# Side-chain swaps in an antibody against a DUF1292 protein

A phenylalanine stands out on a helix near the acidic tail of the target, a DUF1292 domain-containing protein from Bacillota. Together with leucines from the helix and nearby strands, it forms a hydrophobic patch bordered by glutamates and aspartates.

Target sequence, possibly a single domain: MKEDYGNDFVTIIDDEGNEFELELLDTIDYNGESYAAFLPTDMDEDDPDYGLILLNIVTDENGDELYESIDDDEKLEQVHQMFLTIFEAEADDEE

Starting antibody Fv: VH: QVQLVQSGAEVKKPGSSVKVSCKASGGTFSNSLFSWVRQAPGQGLEWMGGILAFSGTTNYAQKFQGRVTITADESTSTAYMELSSLRSEDTAVYYCARFDLWKLVRFFWGQGTLVTVSS VL: DIVMTQSPDSLAVSLGERATINCKSSQSLSERSRIAHYLAWYQQKPGQPPKLLIYWTSRRLSGVPDRFSGSGSGTDFTLTISSLQAEDVAVYYCQQMRGIRVTFGQGTKVEIK

A model of the two together, with the target as the first chain:
């Protein structure tokens, strides 16, 4: 079975044309907005920039999905907490 | 730099309770999952329970349900584990461990607290 | 609770040979959200706290020798030491995390044959 290998990698290209490979961990929908959580694949875990990367999923005028940065620090923290509730939901499911 | 400092060793009588503290420094306290793990002499690692600091939500291993209470105090950056109705089998090193929910890499472990239960 | 069962309980391997440790979970670790399903491997030597080797199933922590590798999915996970060294004599634990809840395997003692 190949579907559960965690092969959900996305390449993001920044404004300078640099490519970054990210591993997709999860997506959530909330109040009509969508978000994705990623981990870097090309960075050591002790790099000060290493960590969870949270992006908006937006739809362009052609119907294509895009990843967009969350520039507002308060919104970023709010989205992070939405992903943290997954920890609560998964623990409750054990029983 | 993330650091966890636990309270000192304790000697307890059967039937009493122990409360171990775990002072965290570094990072943001609310971004933490704290776990408590014990290891009896010559035995394996045994998870007791954990707490999400941001919400206060706890889960306990079935074996300890009813005897263990885990709390977190953001104002002092300290997590606590209290184990009641102690028996000689509860003699172990008790570890707190912190998992940073922005990094998702690893638990950082405290130095351990030896609790000895004897009459 | 998810039960993590390691095999074997102990393992004797000649220096330079491959050591393989298996860990089996009582429930699949890949059917739910990935962000809350974490699998790790630890090394522990006498008188020391556990030391992380592998996180997220197959990611080697910085500073861990490349002879250590992890793999697996679903219910079946493996830690491999490709060429056993004397300093690898230890007890090894797998550890899963499902949301808040954590369980450890019972441990596998690795010795030199």
């Amino acid at each position: 079975m190949k579907e559960d290998y965690g092969n959900d990698f996305v390449t993001i290209i920044d404004d300078e044309g640099n490519e970054f490979e990210l591993e997709l961990l999860d997506t959530i929908d909330y109040n009509g907005e969508s978000y994705a959580a990623f981990l870097p694949t090309d960075m050591d875990e002790d790099d000060p920039d290493y960590g969870l990367i949270l992006l908006n999923i937006v739809t362009d005028e052609n119907g294509d999905e895009l990843y967009e940065s969350i520039d507002d620090d308060e919104k970023l923290e709010q989205v992070h907490q939405m992903f943290l509730t997954i920890f609560e939901a998964e623990a409750d499911d054990e029983e | 730099q993330v650091q966890l400092v636990q309270s000192g060793a304790e000697v307890k009588k059967p039937g009493s309770s122990v409360k171990v503290s775990c002072k965290a420094s570094g990072g943001t306290f609310s971004n933490s999952l704290f776990s408590w793990v014990r290891q009896a002499p010559g035995q394996g690692l045994e998870w007791m329970g954990g707490i999400l600091a941001f919400s206060g939500t706890t889960n306990y291993a079935q074996k300890f349900q009813g005897r263990v209470t885990i709390t977190a105090d953001e104002s002092t950056s300290t997590a606590y584990m209290e184990l009641s109705s102690l028996r000689s089998e509860d003699t172990a090193v008790y570890y707190c461990a912190r998992f940073d929910l922005w990094k998702l890499v690893r638990f950082f472990w405290g130095q351990g607290t030896l609790v000895t239960v004897s009459s | 609770d998810i039960v993590m069962t390691q095999s074997p309980d102990s393992l004797a391997v000649s220096l330079g040979e491959r050591a393989t440790i298996n860990c089996k979970s009582s429930q699949s670790l890949s059917e739910r959200s990935r962000i809350a399903h974490y699998l790790a491997w630890y090394q522990q030597k006498p008188g020391q706290p556990p030391k992380l080797l592998i996180y997220w199933t197959s990611r080697r922590l910085s500073g861990v020798p490349d002879r250590f590798s992890g793999s697996g999915s679903g219910t079946d996970f493996t830690l491999t030491i490709s060429s056993l060294q004397a300093e690898d004599v230890a007890v090894y634990y797998c550890q899963q995390m499902r949301g808040i809840r954590v369980t450890f395997g019972q441990g596998t003692k690795v010795e030199i044959k």

Numbering runs sequentially along each chain. Nothing was measured: all structures and outcomes here were predicted by computation.

At the start, CDR-H3 lay against target L52, H80 and that phenylalanine, F87. CDR-H2 met the helix around target E88, while the light chain reached target E23, L25, E45 and E90. A script chose the swaps, applying each trial to the incumbent, the best design so far.

## Trial 1: heavy-chain L101M and light-chain I35F/R101H

Heavy-chain L101 in CDR-H3 rested on target L84 and F87, its backbone hydrogen-bonded to H80. Light-chain I35 in CDR-L1 touched target L25, D26, L52, F83 and I86, and light-chain R101 in CDR-L3 touched target A91.

The combination was predicted to improve binding and became the incumbent. The methionine kept the leucine's contacts, the histidine only grazed target A91, and the phenylalanine lay among target L25, L52, F83, L84 and F87. Heavy-chain L33 and light-chain M97 also reached target F87. Fuller coverage of the hydrophobic patch may have helped, though no swap could be credited alone.

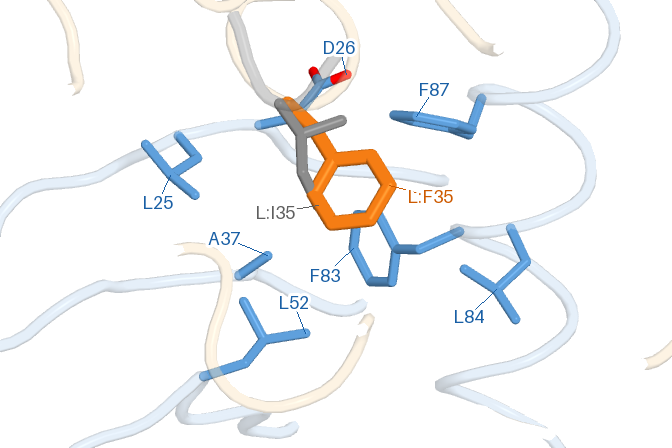
Light-chain I35F near target L25, L52, F83 and F87, with the old side chain gray, the new orange and target residues blue. Throughout, dashed lines are the polar contacts of just the one model drawn; the text follows the consensus of the predictions, so the two can differ.

## Trial 2: light-chain R34M

This CDR-L1 arginine formed a salt bridge with target E23, hydrogen-bonded to N7 and the L24 backbone, and touched L25.

The swap scored about level with the incumbent and was not kept. Methionine retained only target L25, while light-chain F35 gained a backbone hydrogen bond to that residue. Either this compensated, or the arginine's polar contacts were worth little.

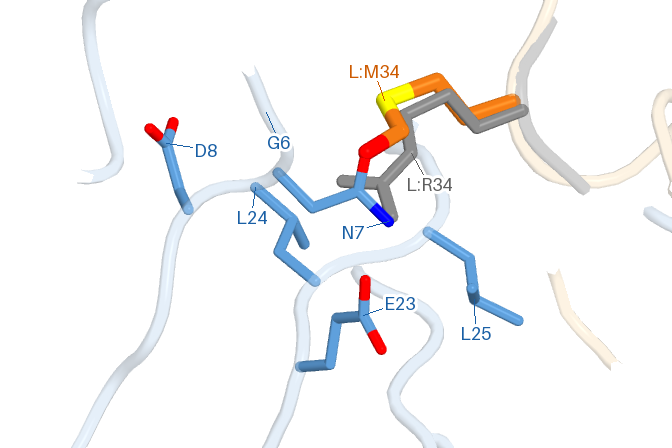
Light-chain R34M beside target N7, E23, L24 and L25.

## Trial 3: heavy-chain M101L/W102I and light-chain F35L

In CDR-H3, heavy-chain M101 touched target L84 and F87, while heavy-chain W102 lay against target L54, L76 and H80. Both hydrogen-bonded to H80. Light-chain F35 sat in the hydrophobic patch.

The calculation strongly disfavored the set. The hydrogen bonds to target H80 disappeared, isoleucine missed target L54 and L76, and light-chain L35 lost target L52 and L84. Shrinking the aromatics probably left space unfilled, but the individual effects were not separable.

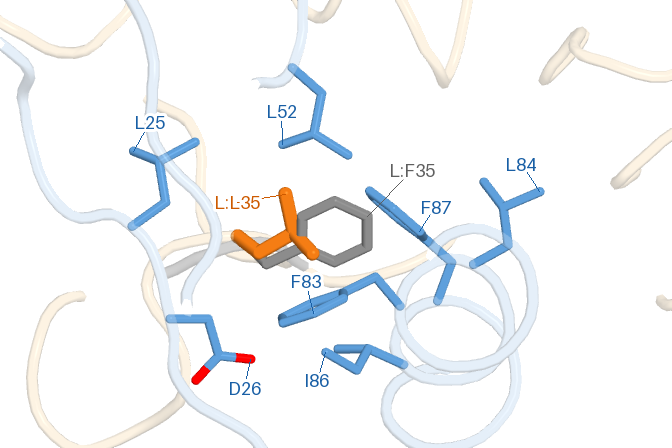
Light-chain F35L among target L25, D26, L52, F83 and F87.

## Trial 4: light-chain R59M

From CDR-L2, the arginine made a salt bridge to target E23 and hydrogen bonds to Y50 and the P40 backbone.

The variant was expected to be a weaker binder. Methionine found no lasting partner, probably because this polar edge calls for the charge and hydrogen-bond donors that arginine supplies.

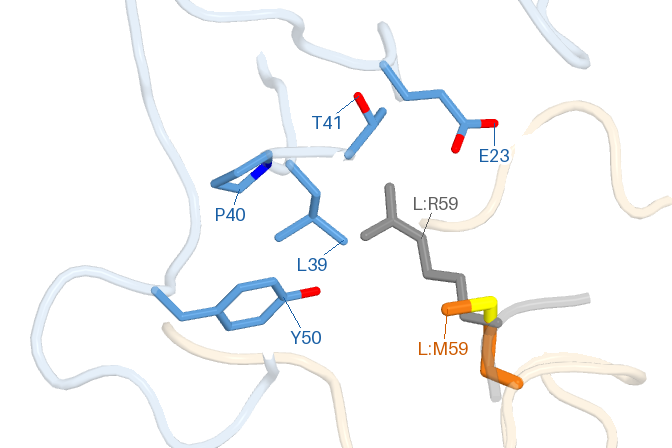
Light-chain R59M with target E23, P40 and Y50.

## Trial 5: heavy-chain L33I

This CDR-H1 leucine leaned against target F87.

Its isomer scored far below the incumbent. Isoleucine still touched target F87, so the contacts did not explain the drop. Branching closer to the backbone may have fitted the loop poorly.

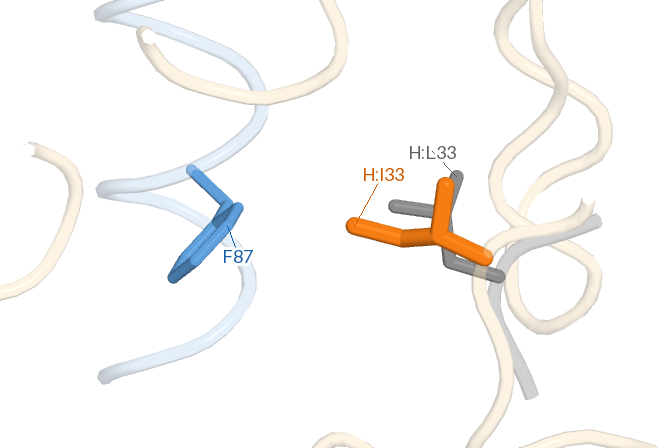
Heavy-chain L33I next to target F87.

## Trial 6: heavy-chain N59T/L104M and light-chain G99L

Heavy-chain N59 in CDR-H2 hydrogen-bonded to the target A91 backbone, and heavy-chain L104 in CDR-H3 touched target L39 and L52. Light-chain G99 in CDR-L3 skimmed target F87, E90 and A91.

The result was inferior by the score. Threonine held no contact, methionine kept only target L52, and the new leucine met target F87 and E88. Heavy-chain S55 and T57 lost their hydrogen bonds to target E88, a plausible cost that could not be assigned to one swap.

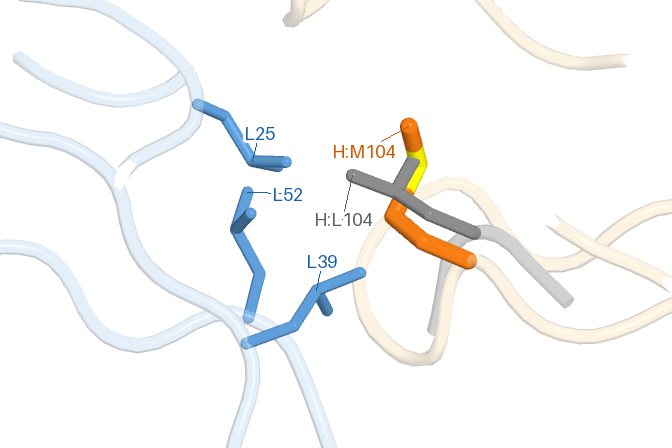
Heavy-chain L104M with target L25, L39 and L52.

## Trial 7: light-chain G99M

The same glycine, lightly brushing the target helix, was now replaced alone.

The swap was predicted to impair binding. Methionine reached target L84, F87, E88 and A91, but heavy-chain L33 lost target F87 and light-chain R32 lost its salt bridge to target E90. The added bulk apparently displaced more useful contacts than it made.

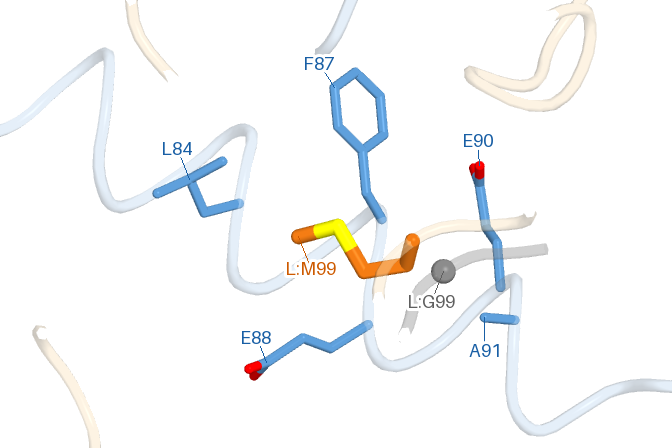
Light-chain G99M alongside target L84, F87, E88 and A91.

## Trial 8: light-chain Q27N

This CDR-L1 glutamine had no consistent contact with the target.

The calculation was essentially indifferent, and the incumbent stayed. Asparagine found no partner either, suggesting that shortening a peripheral amide mattered little.

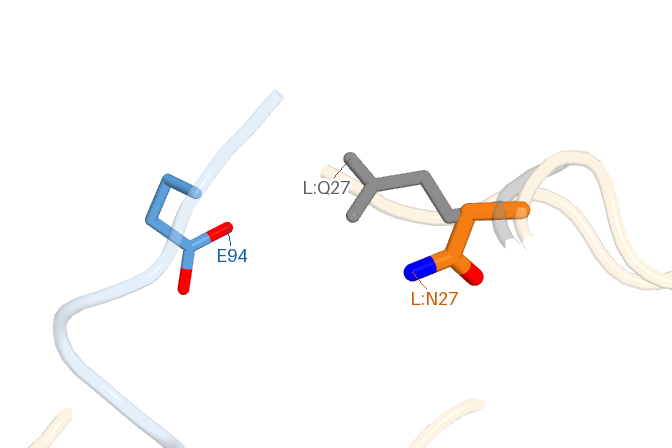
Light-chain Q27N near target E94.

## Trial 9: heavy-chain M101Y

The methionine lay across target L84 and F87, with a backbone hydrogen bond to H80.

Tyrosine was far inferior by the score. It preserved those contacts, but heavy-chain L33 and light-chain A36 lost target F87, and heavy-chain L104 lost target L39. A rigid ring may have pushed neighbors away where an aliphatic chain could fit.

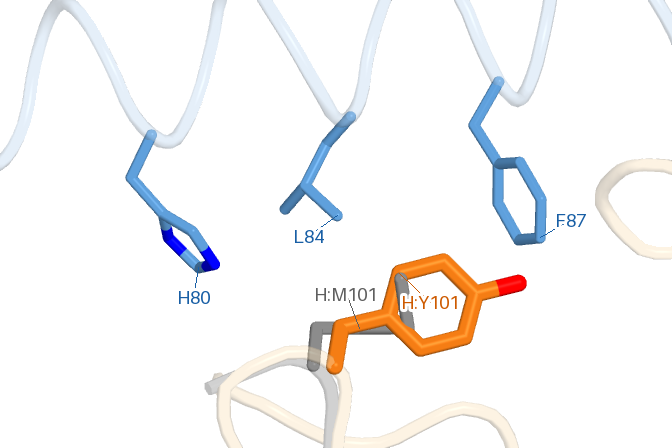
Heavy-chain M101Y with target H80, L84 and F87.

## Trial 10: heavy-chain L104V

The leucine rested on target strand residues L39 and L52.

Valine scored below the incumbent. It made no lasting contact and the binding pose shifted, with hydrogen bonds lost from heavy-chain T57 to target E88 and from heavy-chain M101 to target H80. The shorter side chain probably could not reach the strands to seat the loop.

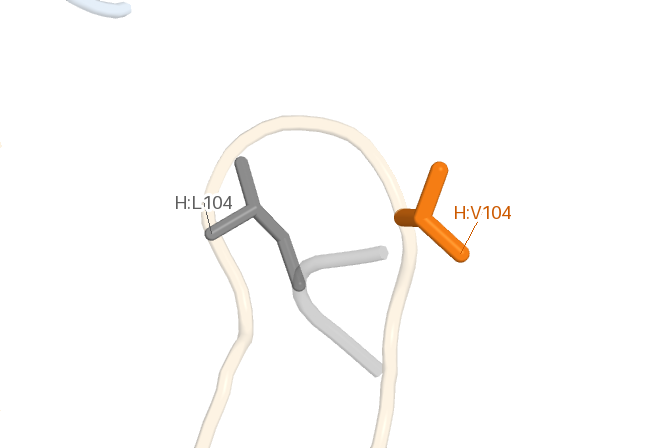
Heavy-chain L104V, with the old binder laid onto the new pose.

## Trial 11: heavy-chain F54I

This CDR-H2 phenylalanine contacted Q81 and L84 on the target helix.

The swap was favored by the calculation and carried forward in the new incumbent. Isoleucine merely brushed target E77, Q81 and L84, so added contact did not account for the gain. Removing the ring may have eased crowding against the helix.

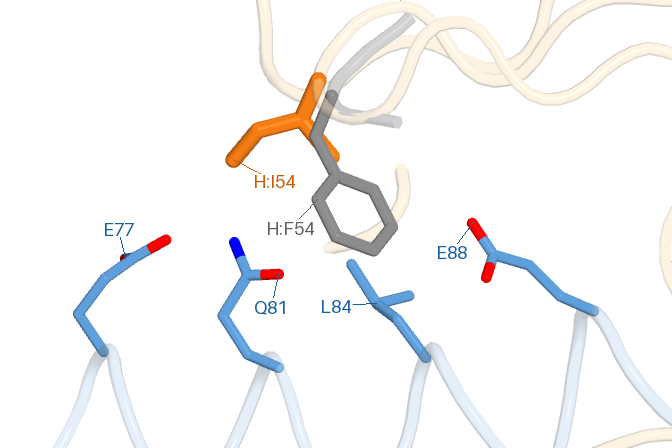
Heavy-chain F54I beside target E77, Q81 and L84.

## Trial 12: light-chain I100L

In CDR-L3, this isoleucine sat against target F87.

The leucine variant was expected to be a weaker binder. It touched target E88 as well as F87, leaving no evident cause among the contacts. Isoleucine's shape may simply have suited the loop better.

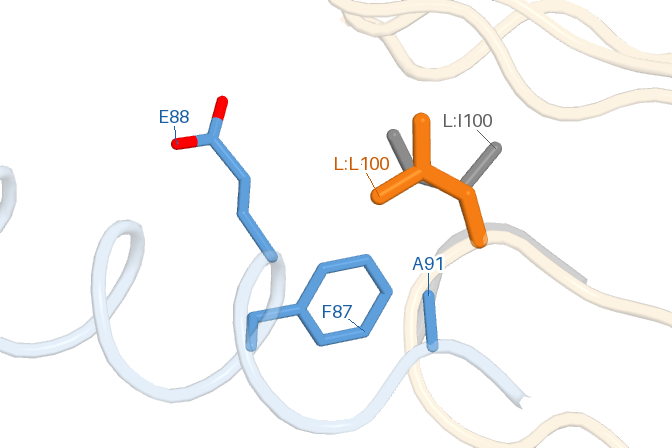
Light-chain I100L with target F87, E88 and A91.

## Trial 13: heavy-chain W102F

The tryptophan spanned target L54, L76 and H80, hydrogen-bonded to H80, and paired its backbone with that of target L52.

Phenylalanine was predicted to impair binding severely. Backbone pairing and contact with target H80 survived, but the H80 hydrogen bond and the reach to L54 and L76 did not. Isoleucine had shown the same losses in trial 3, suggesting that this pocket needs the indole's size, its NH donor, or both.

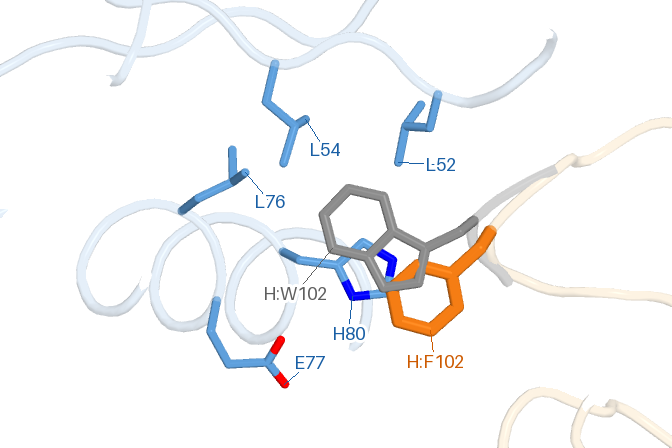
Heavy-chain W102F among target L52, L54, L76 and H80.

## Trial 14: heavy-chain T57L and light-chain W56Y/G99N

Heavy-chain T57 in CDR-H2 hydrogen-bonded to target E88, light-chain W56 in CDR-L2 covered target L39, and light-chain G99 skirted the helix.

Together the swaps scored far below the incumbent. Leucine lost target E88, tyrosine kept target L39, and asparagine met target F87 and E88. As with the other replacements of this glycine, heavy-chain L33 lost target F87. Crowding and the missing threonine hydroxyl were both plausible causes, and neither was isolated.

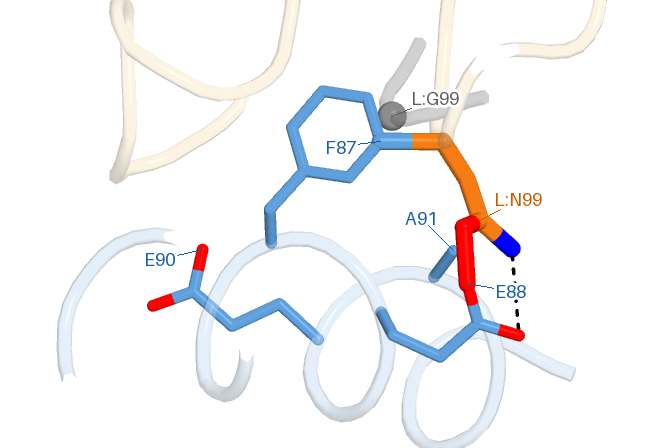
Light-chain G99N near target F87, E88, E90 and A91.

## Trial 15: heavy-chain V105Y

This CDR-H3 valine touched E45 and Y50 in a target loop.

Tyrosine was strongly disfavored by the calculation. It kept both partners, and contacts were even gained elsewhere, so these offered no explanation. The ring may have been too large to fit without strain.

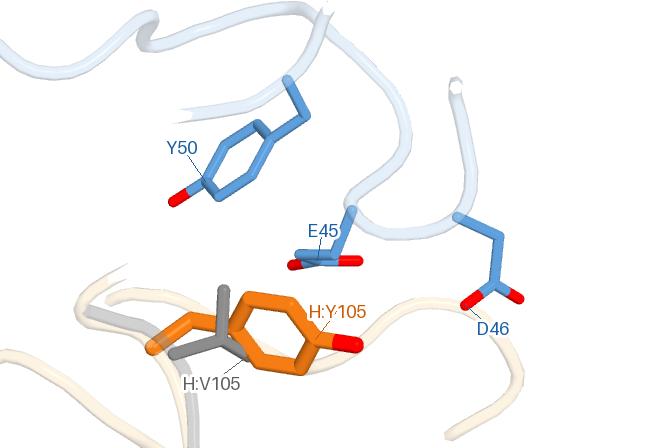
Heavy-chain V105Y beside target E45, D46 and Y50.

## Trial 16: heavy-chain L104Y and light-chain S28Y/L61P

Heavy-chain L104 touched target L39 and L52, light-chain S28 in CDR-L1 had no regular partner, and light-chain L61 in CDR-L2 lay against target E45.

The combination was predicted to impair binding. Heavy-chain Y104 exchanged target L39 for L25, light-chain Y28 stayed unengaged, and proline scarcely reached target E45. That glutamate lost a hydrogen bond from light-chain S62 but gained a salt bridge with heavy-chain R106. The losses may have outweighed the gains, though each swap's share was unknown.

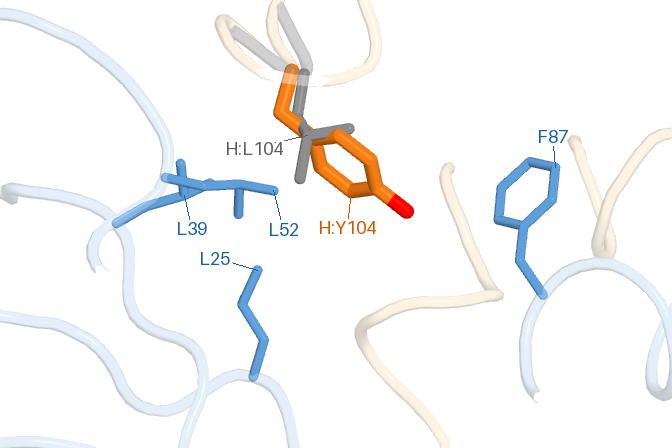
Heavy-chain L104Y with target L25, L39 and L52.

## The best design

Final sequence: VH: QVQLVQSGAEVKKPGSSVKVSCKASGGTFSNSLFSWVRQAPGQGLEWMGGILAISGTTNYAQKFQGRVTITADESTSTAYMELSSLRSEDTAVYYCARFDMWKLVRFFWGQGTLVTVSS VL: DIVMTQSPDSLAVSLGERATINCKSSQSLSERSRFAHYLAWYQQKPGQPPKLLIYWTSRRLSGVPDRFSGSGSGTDFTLTISSLQAEDVAVYYCQQMRGIHVTFGQGTKVEIK

The best design came from trial 11 and carried heavy-chain F54I/L101M and light-chain I35F/R101H. It was superior to the start by the score, and its interface was predicted with confidence.

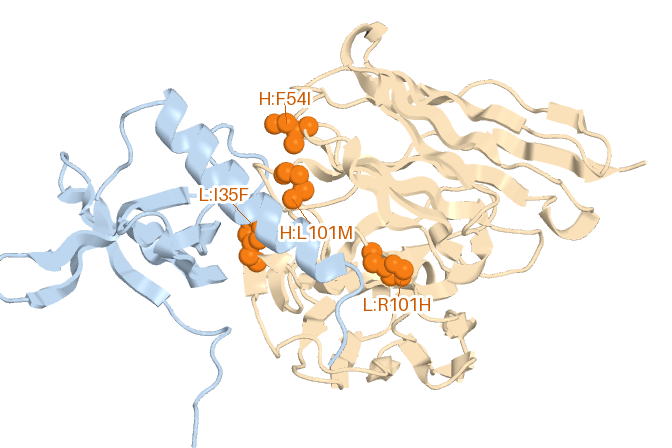
The final complex, target pale blue and binder pale orange, with side chains that differ from the start as orange spheres.

## What this target wants

The predictions favor a closely fitted hydrophobic center. Heavy-chain W102 supplies a large ring and a donor at target L54, L76 and H80, while heavy-chain L104 has the length to reach target L39 and L52. Around target F87, they favor heavy-chain L33 and light-chain I100 over their isomers. Flexible heavy-chain M101 and aromatic light-chain F35 also sit there, although their advantage over the start appeared only jointly with light-chain H101.

At the acidic rim, they favor light-chain R59 facing target E23, whereas light-chain R34 was replaceable. The modelled interface also keeps hydroxyls at heavy-chain S55 and T57 for target E88, and arginines at light-chain 32 and 98 for target E90, none of them tested alone.

The calculations argue against shrinking heavy-chain W102 or L104, adding a side chain at light-chain G99, or placing tyrosine at heavy-chain 101 or 105. At heavy-chain 54 they prefer isoleucine to phenylalanine, another sign that fit matters more here than extra contact.